# Designing a minibinder for ketosteroid isomerase

The target is ketosteroid isomerase from Mesorhizobium sp.

Target sequence: MSDTPNVEAAKGFFEAQRGDGLDAAINGYVHPDFRFVVSCVCNDELRALIPWAGYEHRGCEGYRRLITLLFSEYQSLACETTRFTDAGNQVFVEGHFRLRHRETAKIAESDFLVRLEMRNGRIVMGQMYENTAAIAEARRAD

Starting binder: MSEDEELEKELEEIAEEYKGNEGNGQMFELMLSYLKSLSPEEFFSPDEERRKEIFQILKAAIEDSPDPEEVLEVYRKLKREKEEELAR

Structure prediction before any mutation:
């Protein structure tokens, strides 16, 4: 038995972001009501340390801004999704990344987990759990 | 030199430095698509923090681009559009 429809959609989303670009990923796999969170919501202290974390990014436009800000500061050295788990109306995605900060040259490395909520075969919400300490430290000048 | 001229010169210097680089297609396409989605008013935001964010994105896009001149042209197009709006 191959992947479930929700897992196929989740895999397609990440594959499209890596290859065809963000617009292809959004148009192909994302619900119009999309929201995305890095770590948690309503955390101004985290937001001060990491500009794209600690609050909800609303809509596809909000997600574009989040991803663009991340990669405006970090060059991706590696990003791999290693396991997709179907949980009904959710998909859990495990992976890891290794990023280099463009100004400090410090490395931020983390395993991550993304919780995706699915609606009608499309991603309607995502929440990424990662080593925010590594990201915040790599942004700090020595 | 004006502030706008200094910024444009900085972008041109970065583009020349990275000319001929292979680039990083995944990150470049993401940033370029975002920059192309902005209106002149959004791009030249009155909010200083927002302008710094956009300039950072421009620099990163140039660094990752296999053709940095393409990114400079996005900036120049938006600058021309803004100047035309002010001339009306």

Every structure and binding change here is a computational prediction, unconfirmed by measurement.

## Round 1: A60L and D64N

In the binder's third helix, A60 rests against target S72 and R102, and D64 forms a salt bridge with R102. Where does A60L with D64N stand against the incumbent, our best design so far?

Prediction: Behind it.

No reliable pose emerges. Leucine's bulk or the lost charge could be responsible.

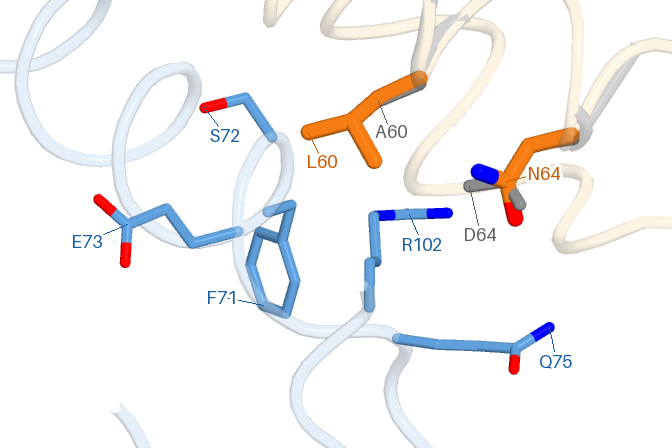
A60L and D64N overlaid on the earlier pose near target S72 and R102, with old side chains gray, new ones orange and target residues blue. Each close-up shows one of several predicted models, with close polar atoms joined by dashes; the text counts only contacts that most of the models share.

## Round 2: E53Q

E53, in helix 3, pairs with target R65 and touches L69. True or false: E53Q weakens binding.

Prediction: False; binding barely shifts.

Glutamine keeps the L69 contact without the salt bridge, suggesting the charge is dispensable. Binder S33 gains a hydrogen bond to target R64, while binder Q56 loses one to target S72.

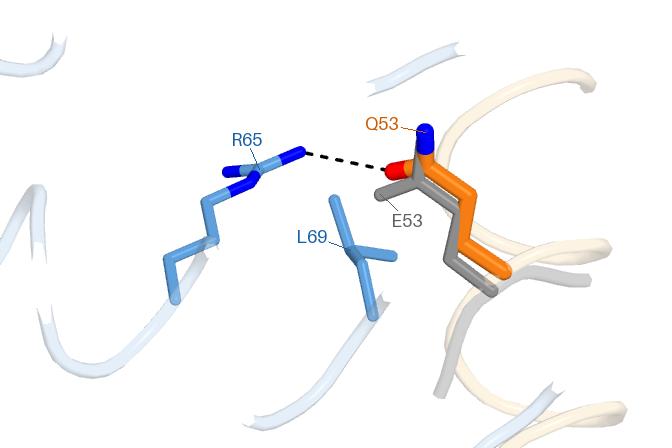
E53Q beside target R65 and L69.

## Round 3: S33N and I57T

S33, in helix 2, grazes target D23; I57, in helix 3, lies against target T68 and S72. Do S33N and I57T help or hurt?

Prediction: Neither.

N33 finds no lasting partner, and T57 keeps only T68. Threonine, branched like isoleucine, may be an adequate substitute.

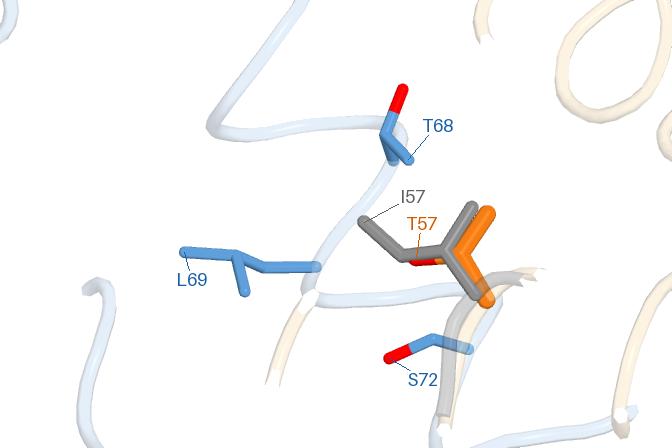
I57T beside target T68, L69 and S72.

## Round 4: L30V and E53G

L30, in helix 2, meets target L22, I67 and T68, while E53 engages target R65 and L69. Do L30V and E53G raise binding?

Prediction: They don't; they lower it.

The binder's placement becomes uncertain. Both mutations shorten contacting residues, and glycine may also loosen the helix.

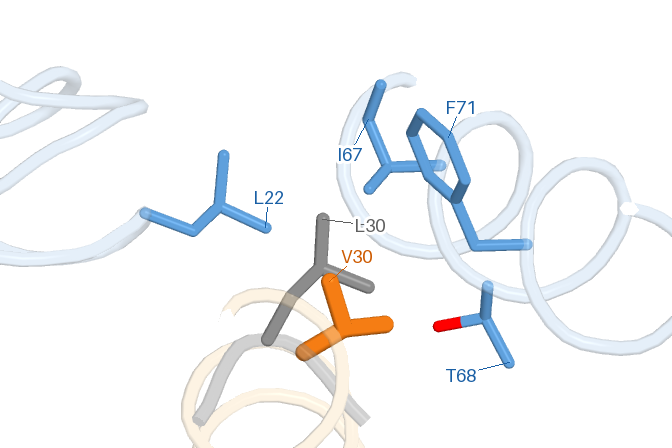
L30V among target L22, I67, T68 and F71.

## Round 5: M27Q and L30Q

Along helix 2, M27 leans on target F71, and L30 on target L22, I67 and T68. What is the effect of M27Q with L30Q on binding?

Prediction: Strongly positive. This becomes the incumbent.

Q27 touches target F71, Q75 and S76 and hydrogen-bonds to the backbone of Y74 and S76. Q30 keeps target L22 and I67 and hydrogen-bonds to T68 and the R64 backbone. Glutamine probably suits these sites by combining a stem that packs with a polar tip, though the credit is shared.

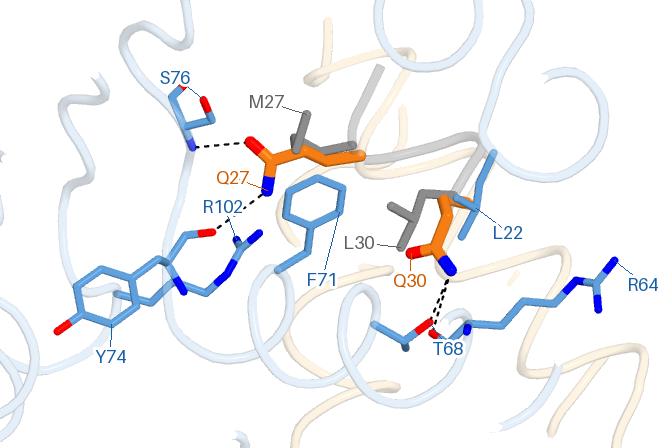
M27Q and L30Q with target L22, R64, T68, F71, Y74 and S76.

## Round 6: E73K

The binder's E73, in helix 4, has no persistent target contact. Where does E73K stand against the incumbent?

Prediction: Level with it.

Lysine finds no partner either, so charge here seems unimportant. Binder Q27 stops packing against target S76.

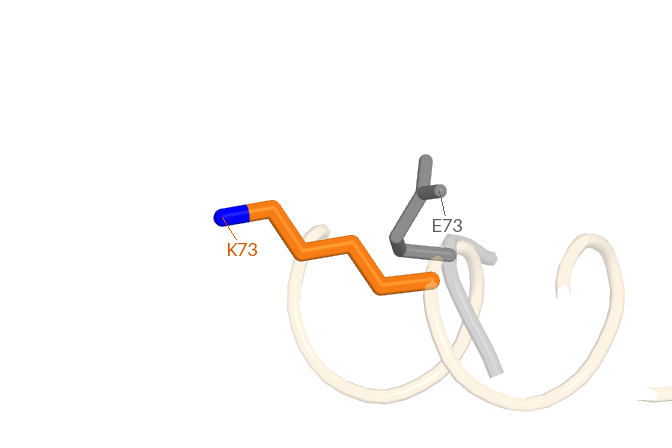
E73K, with no target residue close enough to draw.

## Round 7: N24H and E53A

Loop residue N24 brushes target S76, and E53 contacts target R65 and L69. True or false: N24H with E53A weakens binding.

Prediction: True, severely.

The model cannot place this binder confidently. Histidine may crowd the target's strand, or alanine may be too short to reach L69 as glutamine did.

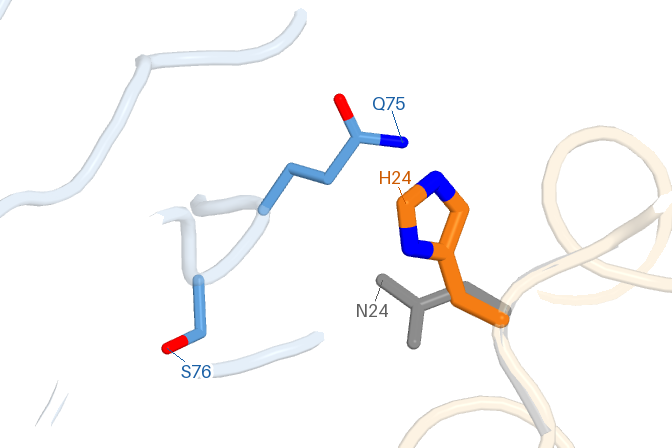
N24H near target Q75 and S76.

## Round 8: A60N

A60 nestles against target S72 and R102. Does A60N help or hurt?

Prediction: It hurts badly.

No dependable pose remains. This lone mutation suggests there is little room beyond alanine's methyl group, which also fits leucine's showing in round 1.

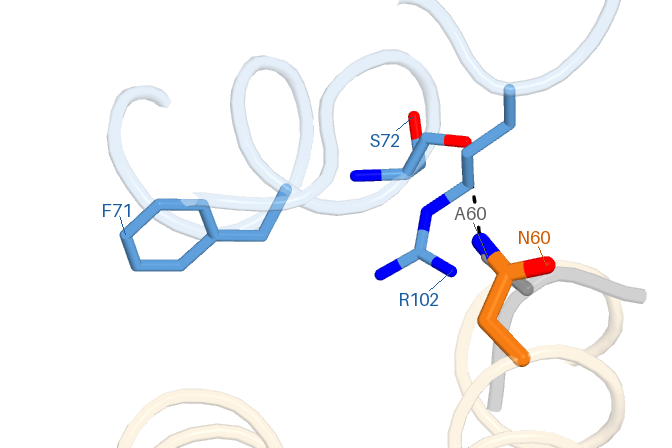
A60N beside target F71, S72 and R102.

## Round 9: A60P and E63A

A60 touches target S72 and R102, and E63, a helical turn away, forms a salt bridge with R102. Do A60P and E63A raise binding?

Prediction: They don't; they lower it sharply.

The arrangement is unresolved. Proline may distort helix 3, while alanine removes a charge partner for R102; either could matter.

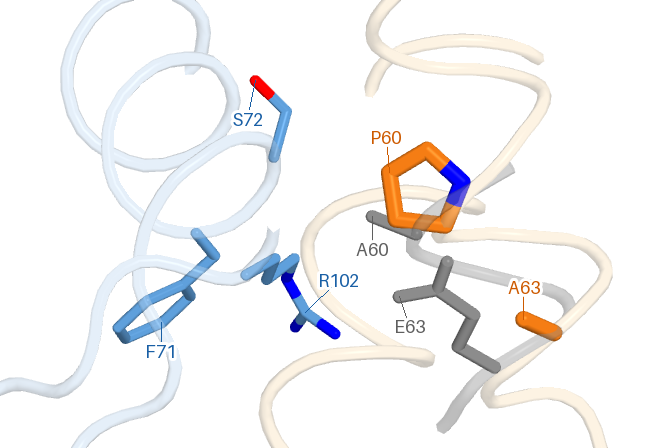
A60P and E63A near target F71, S72 and R102.

## Round 10: K59Q and D64Q

In helix 3, K59 skims target E103, while D64 now hydrogen-bonds to target Q75 besides pairing with R102. What is the effect of K59Q with D64Q?

Prediction: Strongly negative.

No convincing pose appears. As in round 1, D64's charge is gone, a plausible cause that neither round isolates.

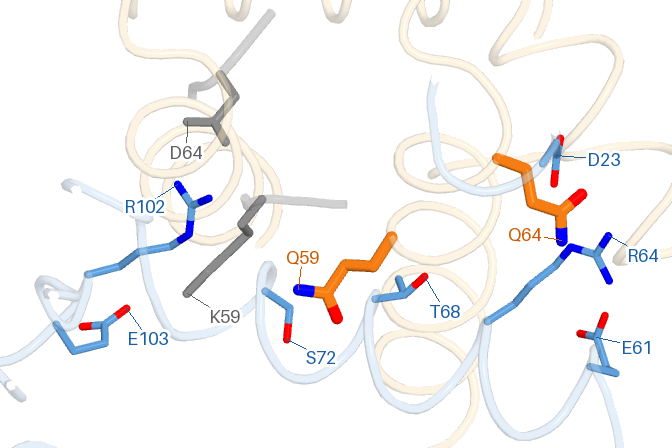
K59Q and D64Q overlaid on the earlier pose, with target residues including S72, R102 and E103.

## Round 11: Q27L

Q27 touches target F71, Q75 and S76 and bonds to the backbone of Y74 and S76. Where does Q27L stand against the incumbent?

Prediction: Far behind it.

The pose becomes unreliable. Leucine's side chain, like the original methionine's, cannot supply those hydrogen bonds, so the amide probably matters.

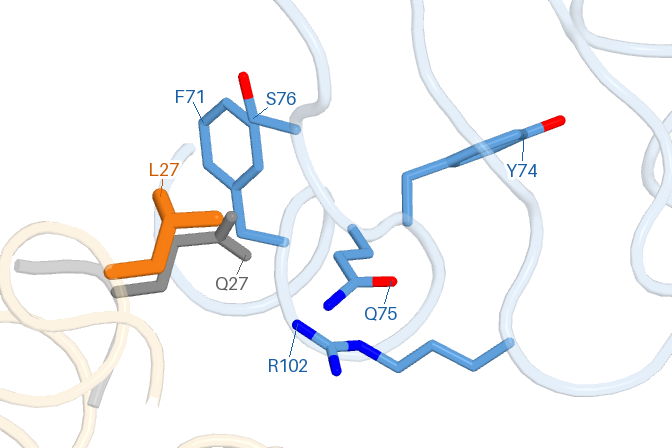
Q27L beside target F71, Y74, Q75 and S76.

## Round 12: E53D and E63T

E53 pairs with target R65 and touches L69; E63 pairs with target R102. True or false: E53D with E63T weakens binding.

Prediction: True.

D53 retains only L69, and T63 has no stable contact. Binder M31 gains target S72, while binder S33 loses a hydrogen bond to target D23. Since E53Q shed its salt bridge harmlessly, suspicion falls on E63T or aspartate's shorter reach.

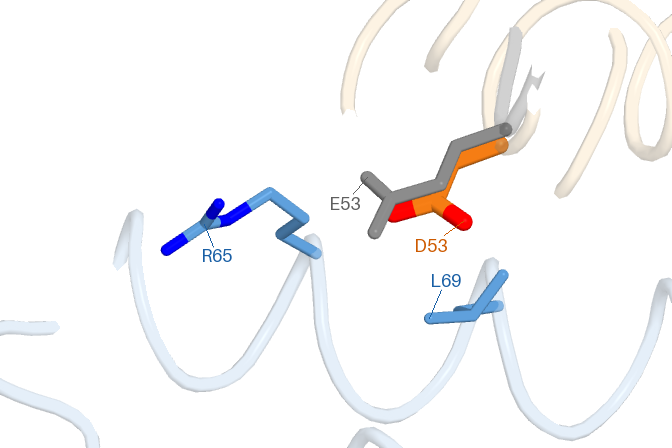
E53D beside target R65 and L69.

## Round 13: Q26R and I57L

Q26, in helix 2, rests on target R18, and I57 on target T68 and S72. Do Q26R and I57L help or hurt?

Prediction: They hurt greatly.

R26 has no steady partner, and L57 keeps only T68. Binder Q30, S33 and Y34 lose contacts with target L22, D23 and R65, respectively. Threonine at 57 also lost S72 without evident cost, so repulsion from R18 or leucine's shape seems a likelier cause.

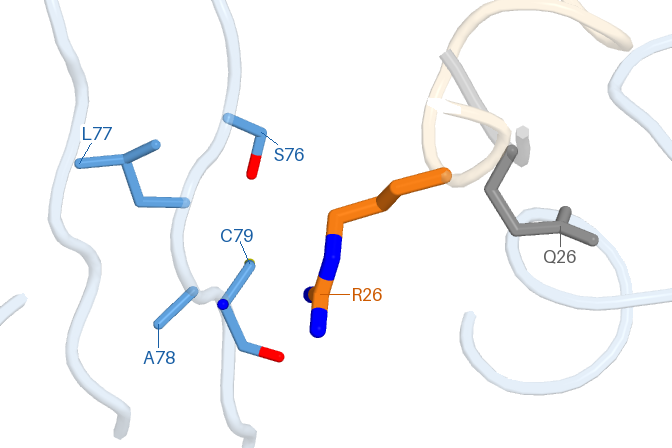
Q26R near target S76, L77, A78 and C79, with the old binder overlaid on the new pose.

## Round 14: M31E and I57H

M31, in helix 2, lies against target F71, and I57 against target T68 and S72. Do M31E and I57H raise binding?

Prediction: They don't; it falls steeply.

No trustworthy pose results. A negative charge may sit poorly against F71, or histidine's ring may not fit.

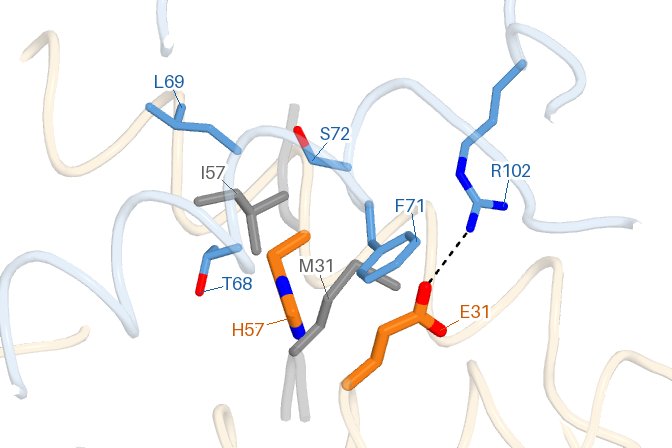
M31E and I57H near target T68, F71 and S72.

## Round 15: S65A

S65, in a binder loop, makes no regular target contact. What is the effect of S65A?

Prediction: Positive. It joins the incumbent.

Alanine makes no regular contact either, leaving the gain unexplained.

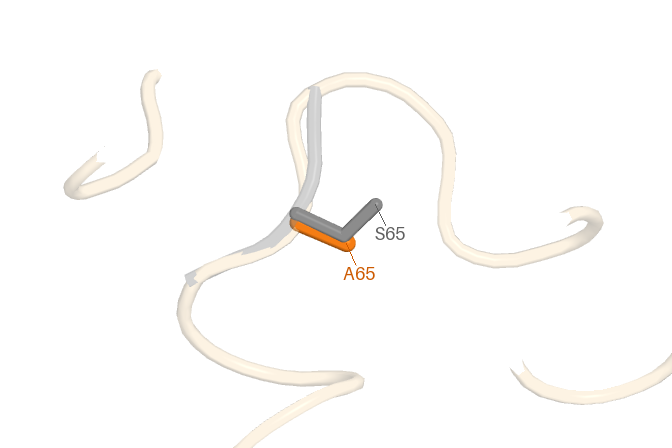
S65A, with no target residue within drawing range.

## Round 16: S33V

In the incumbent, S33 hydrogen-bonds to target D23. Where does S33V stand?

Prediction: Far behind the incumbent.

Valine only grazes D23, and its nonpolar branch may suit an acidic neighbor poorly. Polar asparagine was tolerated in round 3, though in an earlier design and alongside I57T.

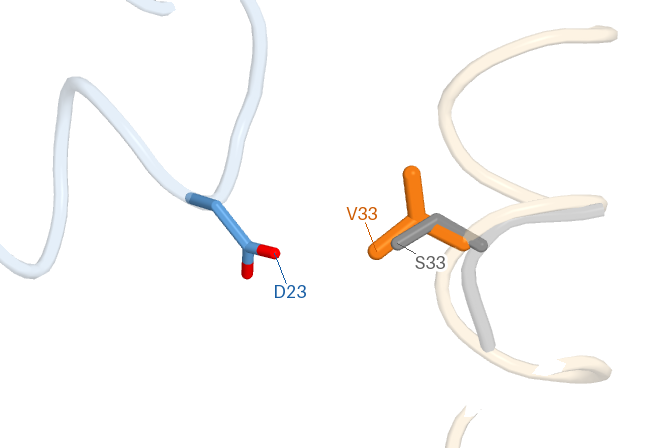
S33V beside target D23.

## Round 17: F55L and I62V

F55 and I62, both in helix 3, lack sustained target contacts. True or false: F55L with I62V weakens binding.

Prediction: False; binding strengthens, and both mutations are kept.

Neither new residue engages the target steadily. Binder I57 gains target L69, while binder Q26 loses a hydrogen bond to the target's Q17 backbone and binder Q56 stops packing against target S72. The smaller side chains may let helix 3 settle differently, but the contacts offer no clear explanation.

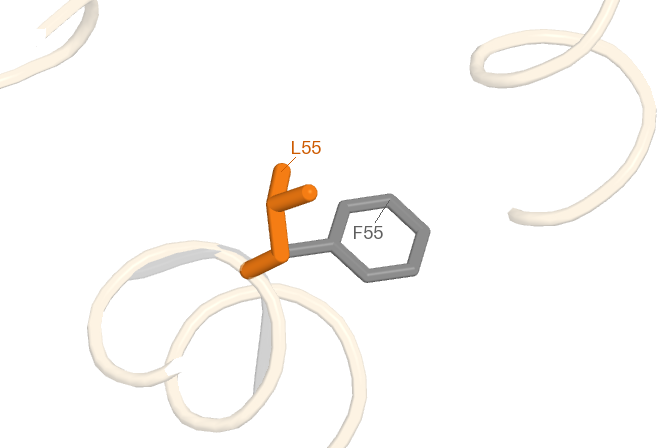
F55L, with no target residue near enough to show.

## What this target wants

The best design carries M27Q, L30Q, F55L, I62V and S65A. Its predicted binding far exceeds the starting binder's, with a confidently modelled interface.

Final binder: MSEDEELEKELEEIAEEYKGNEGNGQQFEQMLSYLKSLSPEEFFSPDEERRKEILQILKAAVEDAPDPEEVLEVYRKLKREKEEELAR

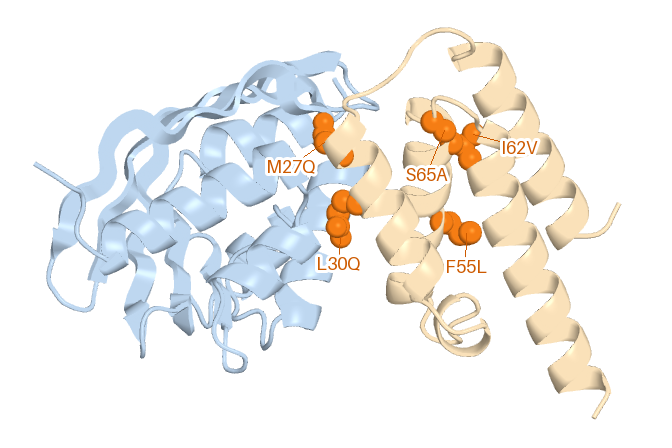
The final complex, with the target pale blue, the binder pale orange and mutated side chains as orange spheres.

In binder helix 2, the predictions favor glutamine at 27, bonding to the target's Y74 and S76 backbone, and at 30, bonding to T68 while packing against L22 and F71. Alongside them, binder M31 covers target F71 and S72, Y34 lies on R64, R65 and T68, and Q26 bonds to the G19 backbone.

In helix 3, they favor a small alanine at 60, a compact branched residue at 57 against target T68, L69 and S72, and a long side chain at 53, where charge appears optional. Acidic residues at 63 and 64 pair with target R102, although their value was never isolated. Binder Q56 hydrogen-bonds to target S72.

The clearest things to avoid in the binder are leucine at 27, valine at 33 and anything bulkier than alanine at 60. Positions without target contacts also deserve attention, since changes there improved predicted binding too.